The target is an Smr domain-containing protein from a Planctomycetota bacterium.

Target sequence: MDEQRDPSQAGRKIDLHGLRPEQALRRLFGALQTARVRGWTEVVVITGRGWGNDTGVAVLRGVVEAWLREEQARLVGVKSFSRQSHGGALDVCLRGRGEAERT

Starting binder sequence: QSFFSSLSSEEAYRRLKGLDDELFRLNMRIFEGGDDSEETRARFREVLRRFFELIDEIGSEKAVKVLEQ

Folding the sequences together gives this model.
């Protein structure tokens, strides 16, 4: 099902579910660089929902969250992140490129 | 719109891809490899600055095409 979305109005989804942690970080890093180039201020990072007995999902979410707190993430543009209420994704806020970065 | 607007797409790809690969290696050296030295973090910041400077010179549309290959 092809659905067009306006990138300026909707956050881009970065789907990491099912990936090993190193693969997920490579995809995340590249996608955040692309989001910065495109000037996007919000992205949704999908790590997957587990029912508490899916250790792989819990590990992936933990690694992604830990990396988002690193200086490298801030430098590529991450301002903050928070979990969506259903637990399978993170809302990630990015600095826009250019004028708004300080005030 | 400067020097890089006259370069072949192959040269732009090679330069941008090289910086991107180095950035990811440094990122993983810090995060997974436990390299907490200021030298490595300063190198990451410098390469990242060059990365975005190159993107500004070649333009967003070309840069996205290169990065998404």
């Amino acid at each position: 099902m092809d659905e067009q979305r306006d990138p300026s109005q909707a956050g881009r989804k970065i789907d990491l579910h099912g990936l090993r942690p190193e693969q997920a970080l490579r995809r995340l890093f590249g996608a955040l660089q692309t989001a910065r180039v495109r000037g996007w201020t919000e992205v949704v990072v999908i790590t997957g929902r587990g029912w508490g007995n899916d250790t792989g999902v819990a590990v992936l979410r933990g690694v992604v969250e830990a990396w988002l707190r690193e200086e490298q993430a801030r430098l590529v543009g991450v301002k903050s992140f928070s979990r969506q209420s259903h637990g399978g994704a993170l809302d990630v806020c990015l600095r826009g490129r250019g004028e708004a970065e300080r005030t | 719109q400067s020097f890089f607007s006259s370069l072949s797409s192959e040269e732009a790809y090679r330069r941008l891809k090289g910086l991107d690969d180095e950035l990811f290696r440094l990122n993983m050296r810090i995060f997974e490899g436990g390299d907490d030295s200021e030298e490595t973090r300063a190198r990451f910041r410098e390469v990242l600055r060059r990365f975005f400077e190159l993107i500004d010179e070649i333009g967003s549309e070309k840069a996205v095409k290169v990065l998404e290959q």

The structures here are models, so every effect on binding is a prediction rather than a measurement.

## Mutant 1: three charged side chains

With the binder edits N27->D, F44->R and F51->R, predicted binding is much weaker than in the starting design, which remains the parent. In the parent, N27 hydrogen-bonds to the target's W67 and Q72, F44 rests against target F29, Q72 and L75, and F51 lies on target Q33. The mutant cannot be placed reliably on the target. Burying three charges among uncharged residues is probably costly, though their separate effects are unknown.

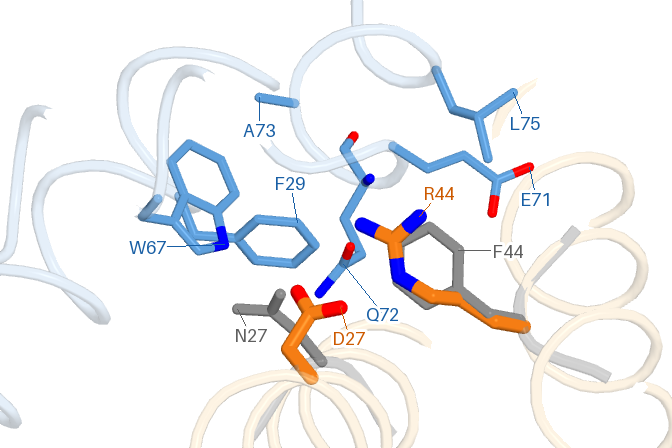
N27->D and F44->R laid onto the parent's pose near target F29, W67, Q72 and L75, with old side chains gray, new ones orange and target residues blue. In every panel, a dashed line is a polar contact in that particular model; the discussion ignores those that don't recur across predictions.

## Mutant 2: polar residues at 24, 28 and 48

F24->K, M28->S and L48->Q leave predicted affinity about level, and the parent stays. On helix 1, F24 covers target L25, R26 and F29, whereas lysine keeps only F29, and serine gives up M28's contact with target L25. On helix 2, Q48 loses target V76 but keeps L75 and hydrogen-bonds to Q33. These hydrophobic side chains seem replaceable, although losses and gains may be cancelling.

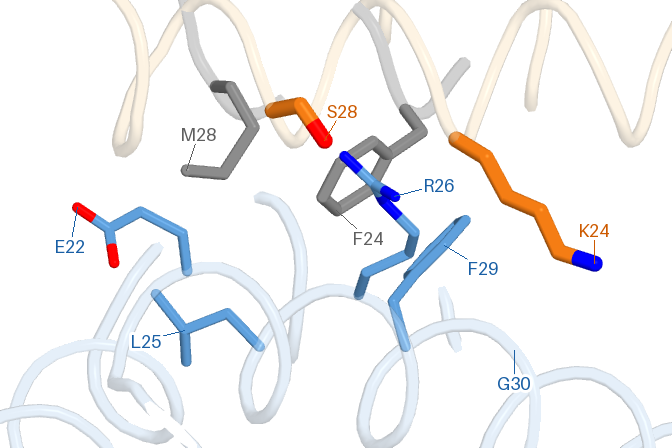
F24->K and M28->S beside target L25, R26 and F29.

## Mutant 3: serine at 44

F44->S alone is predicted to diminish binding sharply, and it is dropped. Serine, here on helix 2, can hydrogen-bond to target Q72, but it cannot span target F29, Q72 and L75 as the phenyl ring does. One polar bond is evidently a poor exchange for that buried hydrophobic surface.

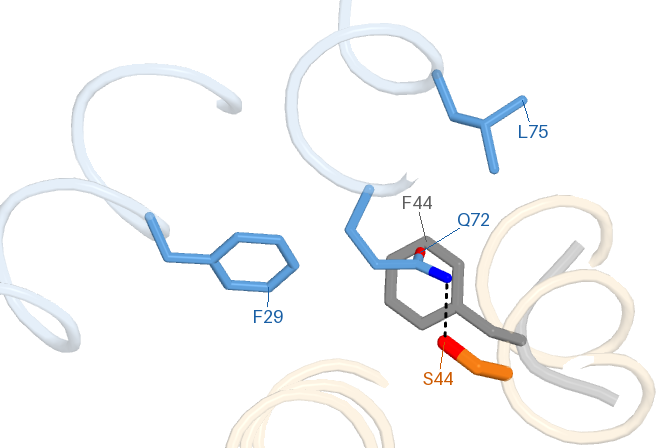
F44->S with target F29, Q72 and L75.

## Mutant 4: along helix 1

The predicted effect of D20->N, D21->N, M28->R and F31->Y is strongly negative, so the parent is unchanged. F31 sits among target L25, V63, A66, W67 and E70. Tyrosine keeps only L25 and W67 of these, and hydrogen-bonds to W67 and Q72. Meanwhile, R28 puts a positive charge near target R26, where methionine had packed on L25.

The pose shifts, and binder N27 loses its hold on target W67. The added hydroxyl and the charge repulsion are both plausible causes, since N20 keeps the bond to target Q33 and position 21 has little contact to lose.

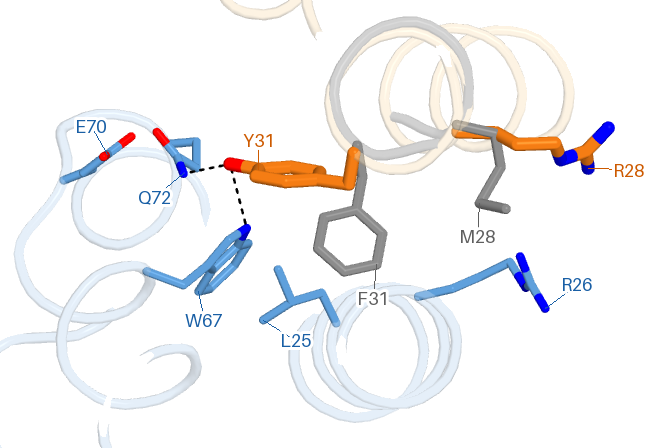
F31->Y and M28->R near target L25, R26, W67 and Q72, with the old binder laid onto the new pose.

## Mutant 5: positions 24, 25 and 60

Predicted affinity increases with F24->N, R25->E and S60->K, and this becomes the parent. The edited residues' contacts do not explain it: N24 only grazes target R26 and F29, E25 has no stable partner, and K60 on helix 3 just brushes target V37 and R38. Elsewhere, binder R41 gains a hydrogen bond to target Q72. Reversing the charge at 25 may suit the neighborhood of target R26, but no edit is isolated.

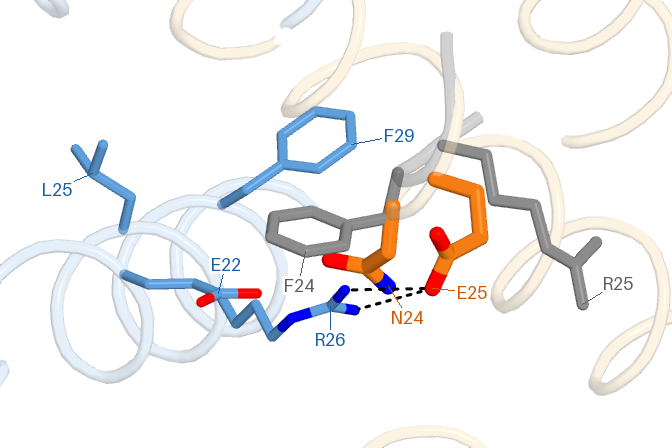
F24->N and R25->E near target E22, L25, R26 and F29.

## Mutant 6: hydrophobic exchanges

F31->M, F51->L and L67->I bring a large predicted loss and are discarded. M31 still reaches target L25, W67 and E70 but loses A66. L51 scarcely reaches target Q33, on which phenylalanine rested, while I67 picks up target G30 and Q33. All three remain hydrophobic, so the size and flat shape of one or both rings may be what matters.

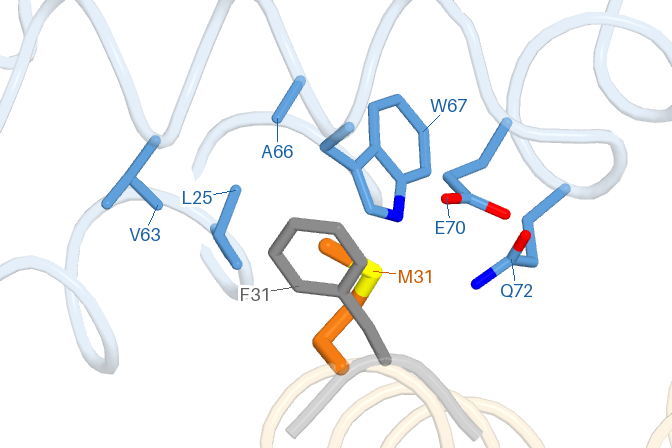
F31->M among target L25, A66, W67 and E70.

## Mutant 7: positions 15, 20 and 64

R15->E, D20->N and V64->A give weaker predicted binding, and the parent stands. Position 15 makes no steady contact with either side chain, and N20 preserves the hydrogen bond to target Q33. The visible cost is on helix 3, where valine touches target V37 and R38 but alanine reaches only R38. That is thin evidence, and the charge reversal at 15 could also act indirectly.

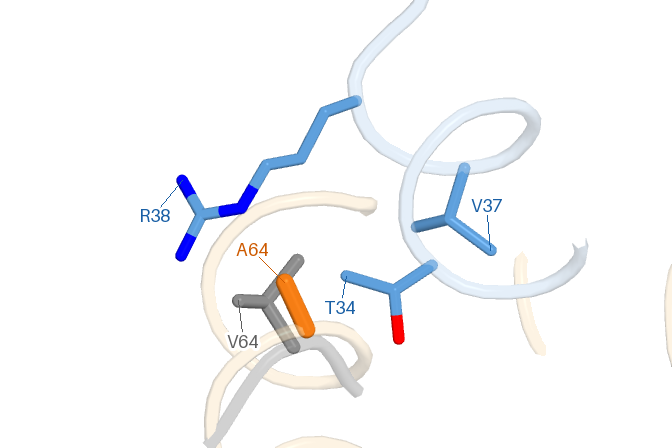
V64->A beside target T34, V37 and R38.

## Mutant 8: positions 20, 41, 52 and 56

Together, D20->G, R41->S, F52->L and D56->P are predicted to diminish binding greatly, and none is kept. The parent's R41 forms salt bridges with target E70 and E71, D56 pairs with target R97, D20 bonds to target Q33, and F52 lies against target R36. The mutant has no dependable pose. Besides removing the salt bridges, it puts glycine and proline into helices, which may destabilize the binder itself.

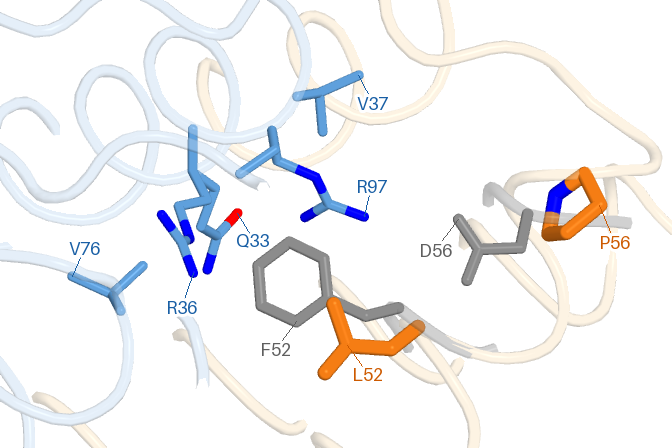
F52->L and D56->P laid onto the parent's pose near target R36, V37 and R97.

## Mutant 9: tryptophan at 27

N27->W lowers predicted affinity steeply, so asparagine stays. Tryptophan lies across target L25, R26, F29 and W67, but forfeits asparagine's hydrogen bonds to W67 and Q72. It also seems to crowd its neighbors: binder M28 and F31 both lose target L25, and F31 loses A66. This site appears to favor a compact polar group over bulk.

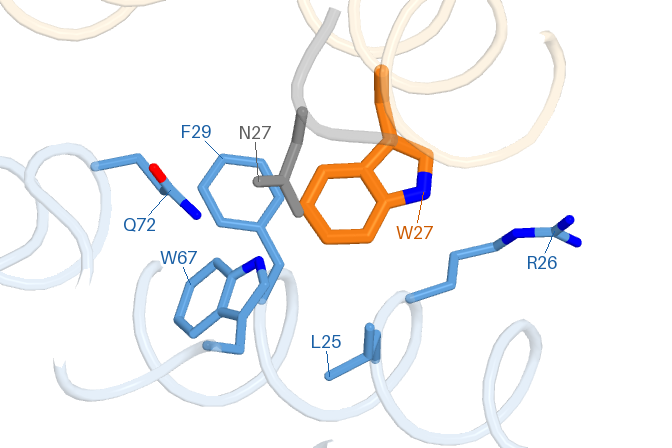
N27->W with target L25, R26, F29, W67 and Q72.

## Mutant 10: valine at 55

I55->V is predicted to boost binding, making this the new parent. Both side chains pack on target V37 from helix 2, and the contact changes are farther away. Binder N24 now hydrogen-bonds to the backbone of target R26 and packs on F29, and M28 reaches R26, while D20 loses its bond to Q33. Removing one carbon may let the helices settle differently on the target.

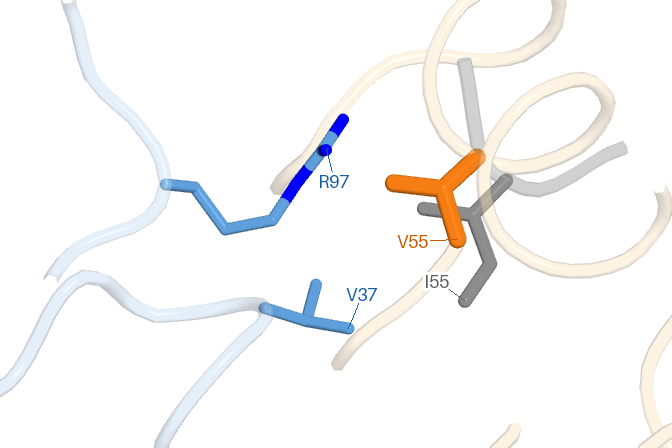
I55->V next to target V37 and R97.

## Mutant 11: asparagine at 20

On its own, D20->N makes no real difference to predicted binding and is not adopted. Aspartate and asparagine both merely skim target F29 and Q33, so the charge here seems to matter little in this parent.

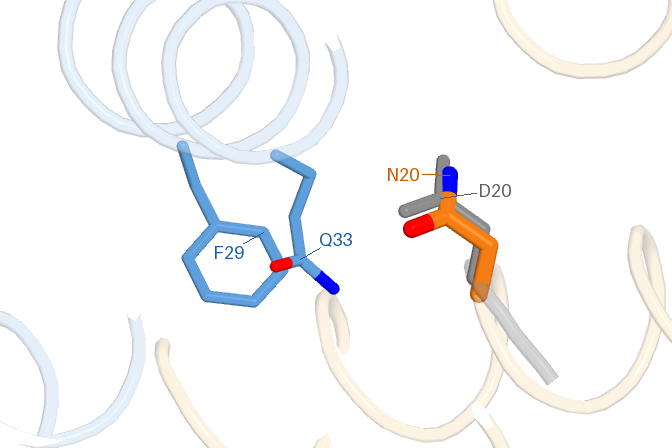
D20->N near target F29 and Q33.

## Mutant 12: positions 20, 23, 52 and 64

Combining D20->N, L23->A, F52->D and V64->A yields a predicted gain, and all four pass into the parent. F52 had packed on target R36 and R97, and aspartate now forms a salt bridge with R36, a natural match for this basic patch. N20 hydrogen-bonds to target Q33, while A23 and A64 keep the contacts with target F29 and R38, respectively.

The salt bridge is an attractive explanation, but it is not tested alone. D20->N and V64->A also appear in mutant 7, so its predicted loss may reflect R15->E or the different parent.

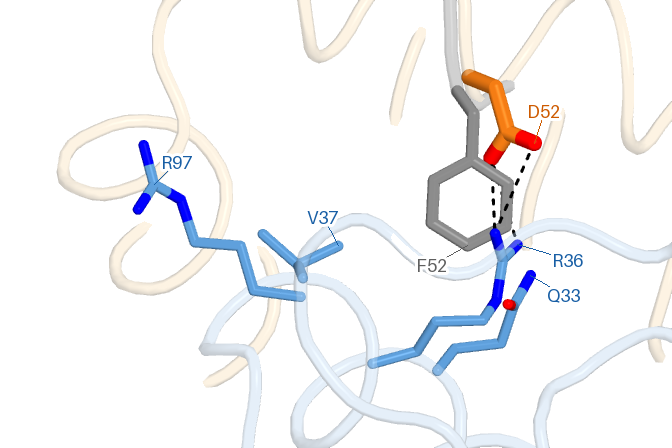
F52->D with target Q33, R36, V37 and R97.

## Mutant 13: positions 27, 60 and 67

For N27->S, K60->L and L67->F, the predicted effect is negative, and the parent is retained. Serine still hydrogen-bonds to target W67 but no longer packs on it, and its bond to Q72 comes from the backbone. L60 removes a positive charge near target R97 and touches V37, although binder V55 loses V37. F67 keeps leucine's contact with target T34. A looser fit at 27 may contribute.

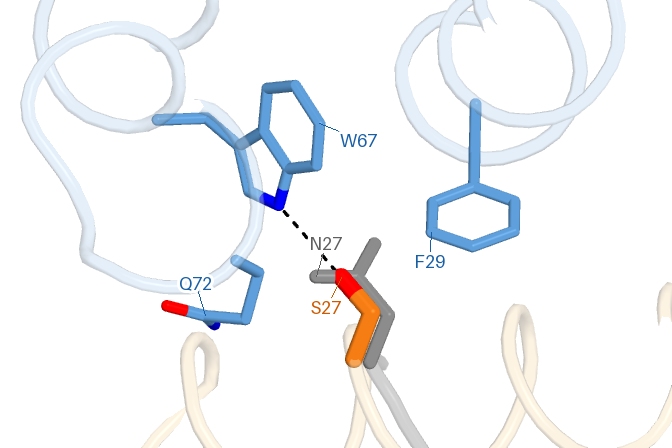
N27->S with target F29, W67 and Q72.

## Mutant 14: charges at 25, 32 and 45

Predicted binding holds steady with E25->R, E32->A and R45->K, which are not carried forward. Lysine reproduces R45's salt bridge to target E71 and its packing on L75. R25 forfeits the salt bridge that E25 now makes with target R26, while A32 loses target L25 but removes a negative charge near target E22. Those effects may offset one another.

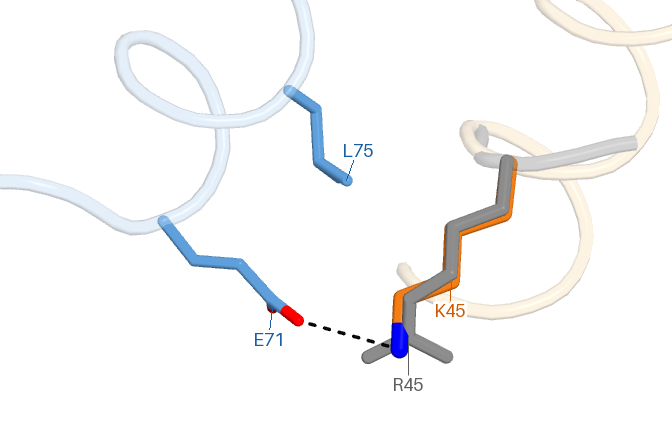
R45->K beside target E71 and L75.

## Mutant 15: positions 24, 45, 64 and 67

A large predicted loss follows N24->M, R45->Y, A64->W and L67->H, all of which are set aside. M24 packs on target R26 and F29 but lacks asparagine's bond to the R26 backbone. Y45 reduces the salt bridge with target E71 to a hydrogen bond. On helix 3, W64 and H67 lose target R38 and T34 and find no steady replacements. The cost may be spread over several sites.

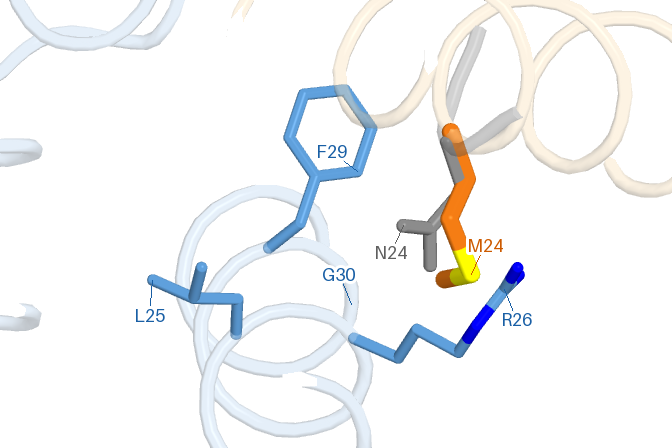
N24->M near target L25, R26, F29 and G30.

## Mutant 16: positions 44, 45, 61 and 64

With F44->K, R45->K, E61->D and A64->P, predicted affinity decreases markedly, and the parent carries on. K44 loses target F29 and hardly meets Q72 or L75, echoing the loss of packing with serine. K45 keeps the bridge to target E71 but leaves L75, and the shorter D61 no longer pairs with target R38. P64 touches target V37 and R38 but may strain helix 3. Given mutant 3, losing F44 is the leading suspect.

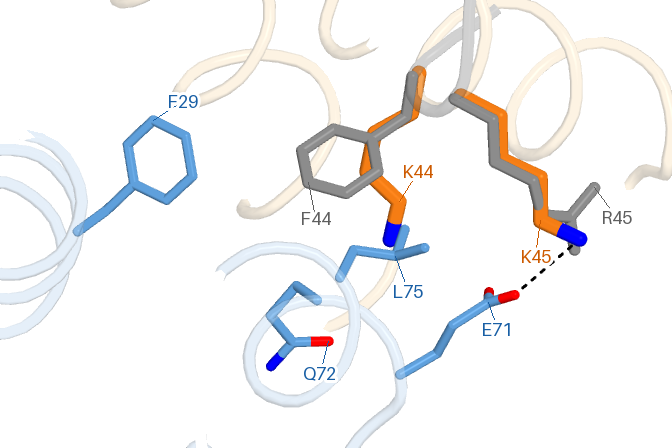
F44->K and R45->K with target F29, E71, Q72 and L75.

## Mutant 17: positions 41, 55, 61 and 68

R41->I, V55->T, E61->A and E68->L make predicted binding far weaker and are not kept. I41 abandons the salt bridges to target E70 and E71 and the bond to Q72. A61 and L68 give up both bridges to target R38, though L68 still touches T34. T55 keeps target V37 and adds a hydrogen bond to R97, which probably cannot repay so much lost charge pairing.

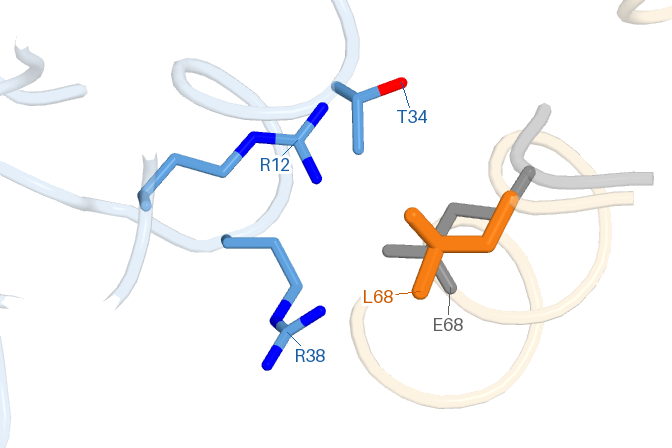
E68->L near target R12, T34 and R38.

## What the target wants

The best design is mutant 12, with far stronger predicted binding than the start and a confidently modeled interface. It carries D20->N, L23->A, F24->N, R25->E, F52->D, I55->V, S60->K and V64->A.

Final binder sequence: QSFFSSLSSEEAYRRLKGLNDEANELNMRIFEGGDDSEETRARFREVLRRFDELVDEIGKEKAAKVLEQ

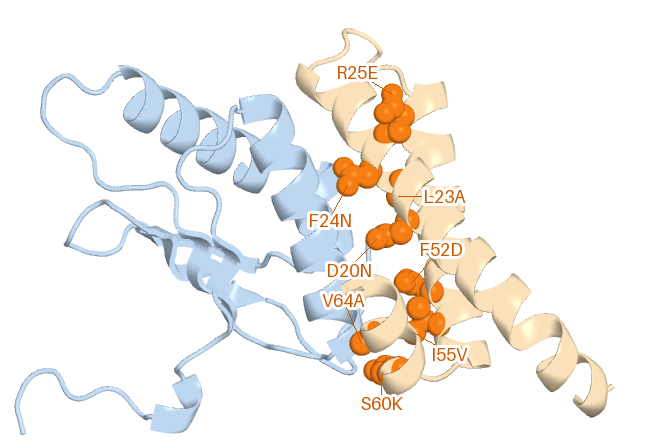
The final complex, with the target pale blue, the binder pale orange and side chains that differ from the start shown as orange spheres.

The predictions favor phenylalanine at binder position 44, against target F29 and L75, and asparagine at 27, bonding to target W67 and Q72. Single edits support both, as they do valine over isoleucine at 55, against target V37. Combined edits suggest keeping F31 on target L25 and W67, and F51 on target Q33.

Around this core, the models favor complementary charges: R41 and a basic residue at 45 facing target E70 and E71, aspartate at 52 facing target R36, and glutamates at 61 and 68 facing target R38. Asparagine suits 24, and alanine suffices at 23 and 64. The predictions argue against polar or charged side chains at 44 and bulk at 27, and, less directly, against prolines in the helices or stripping away several salt bridges at once.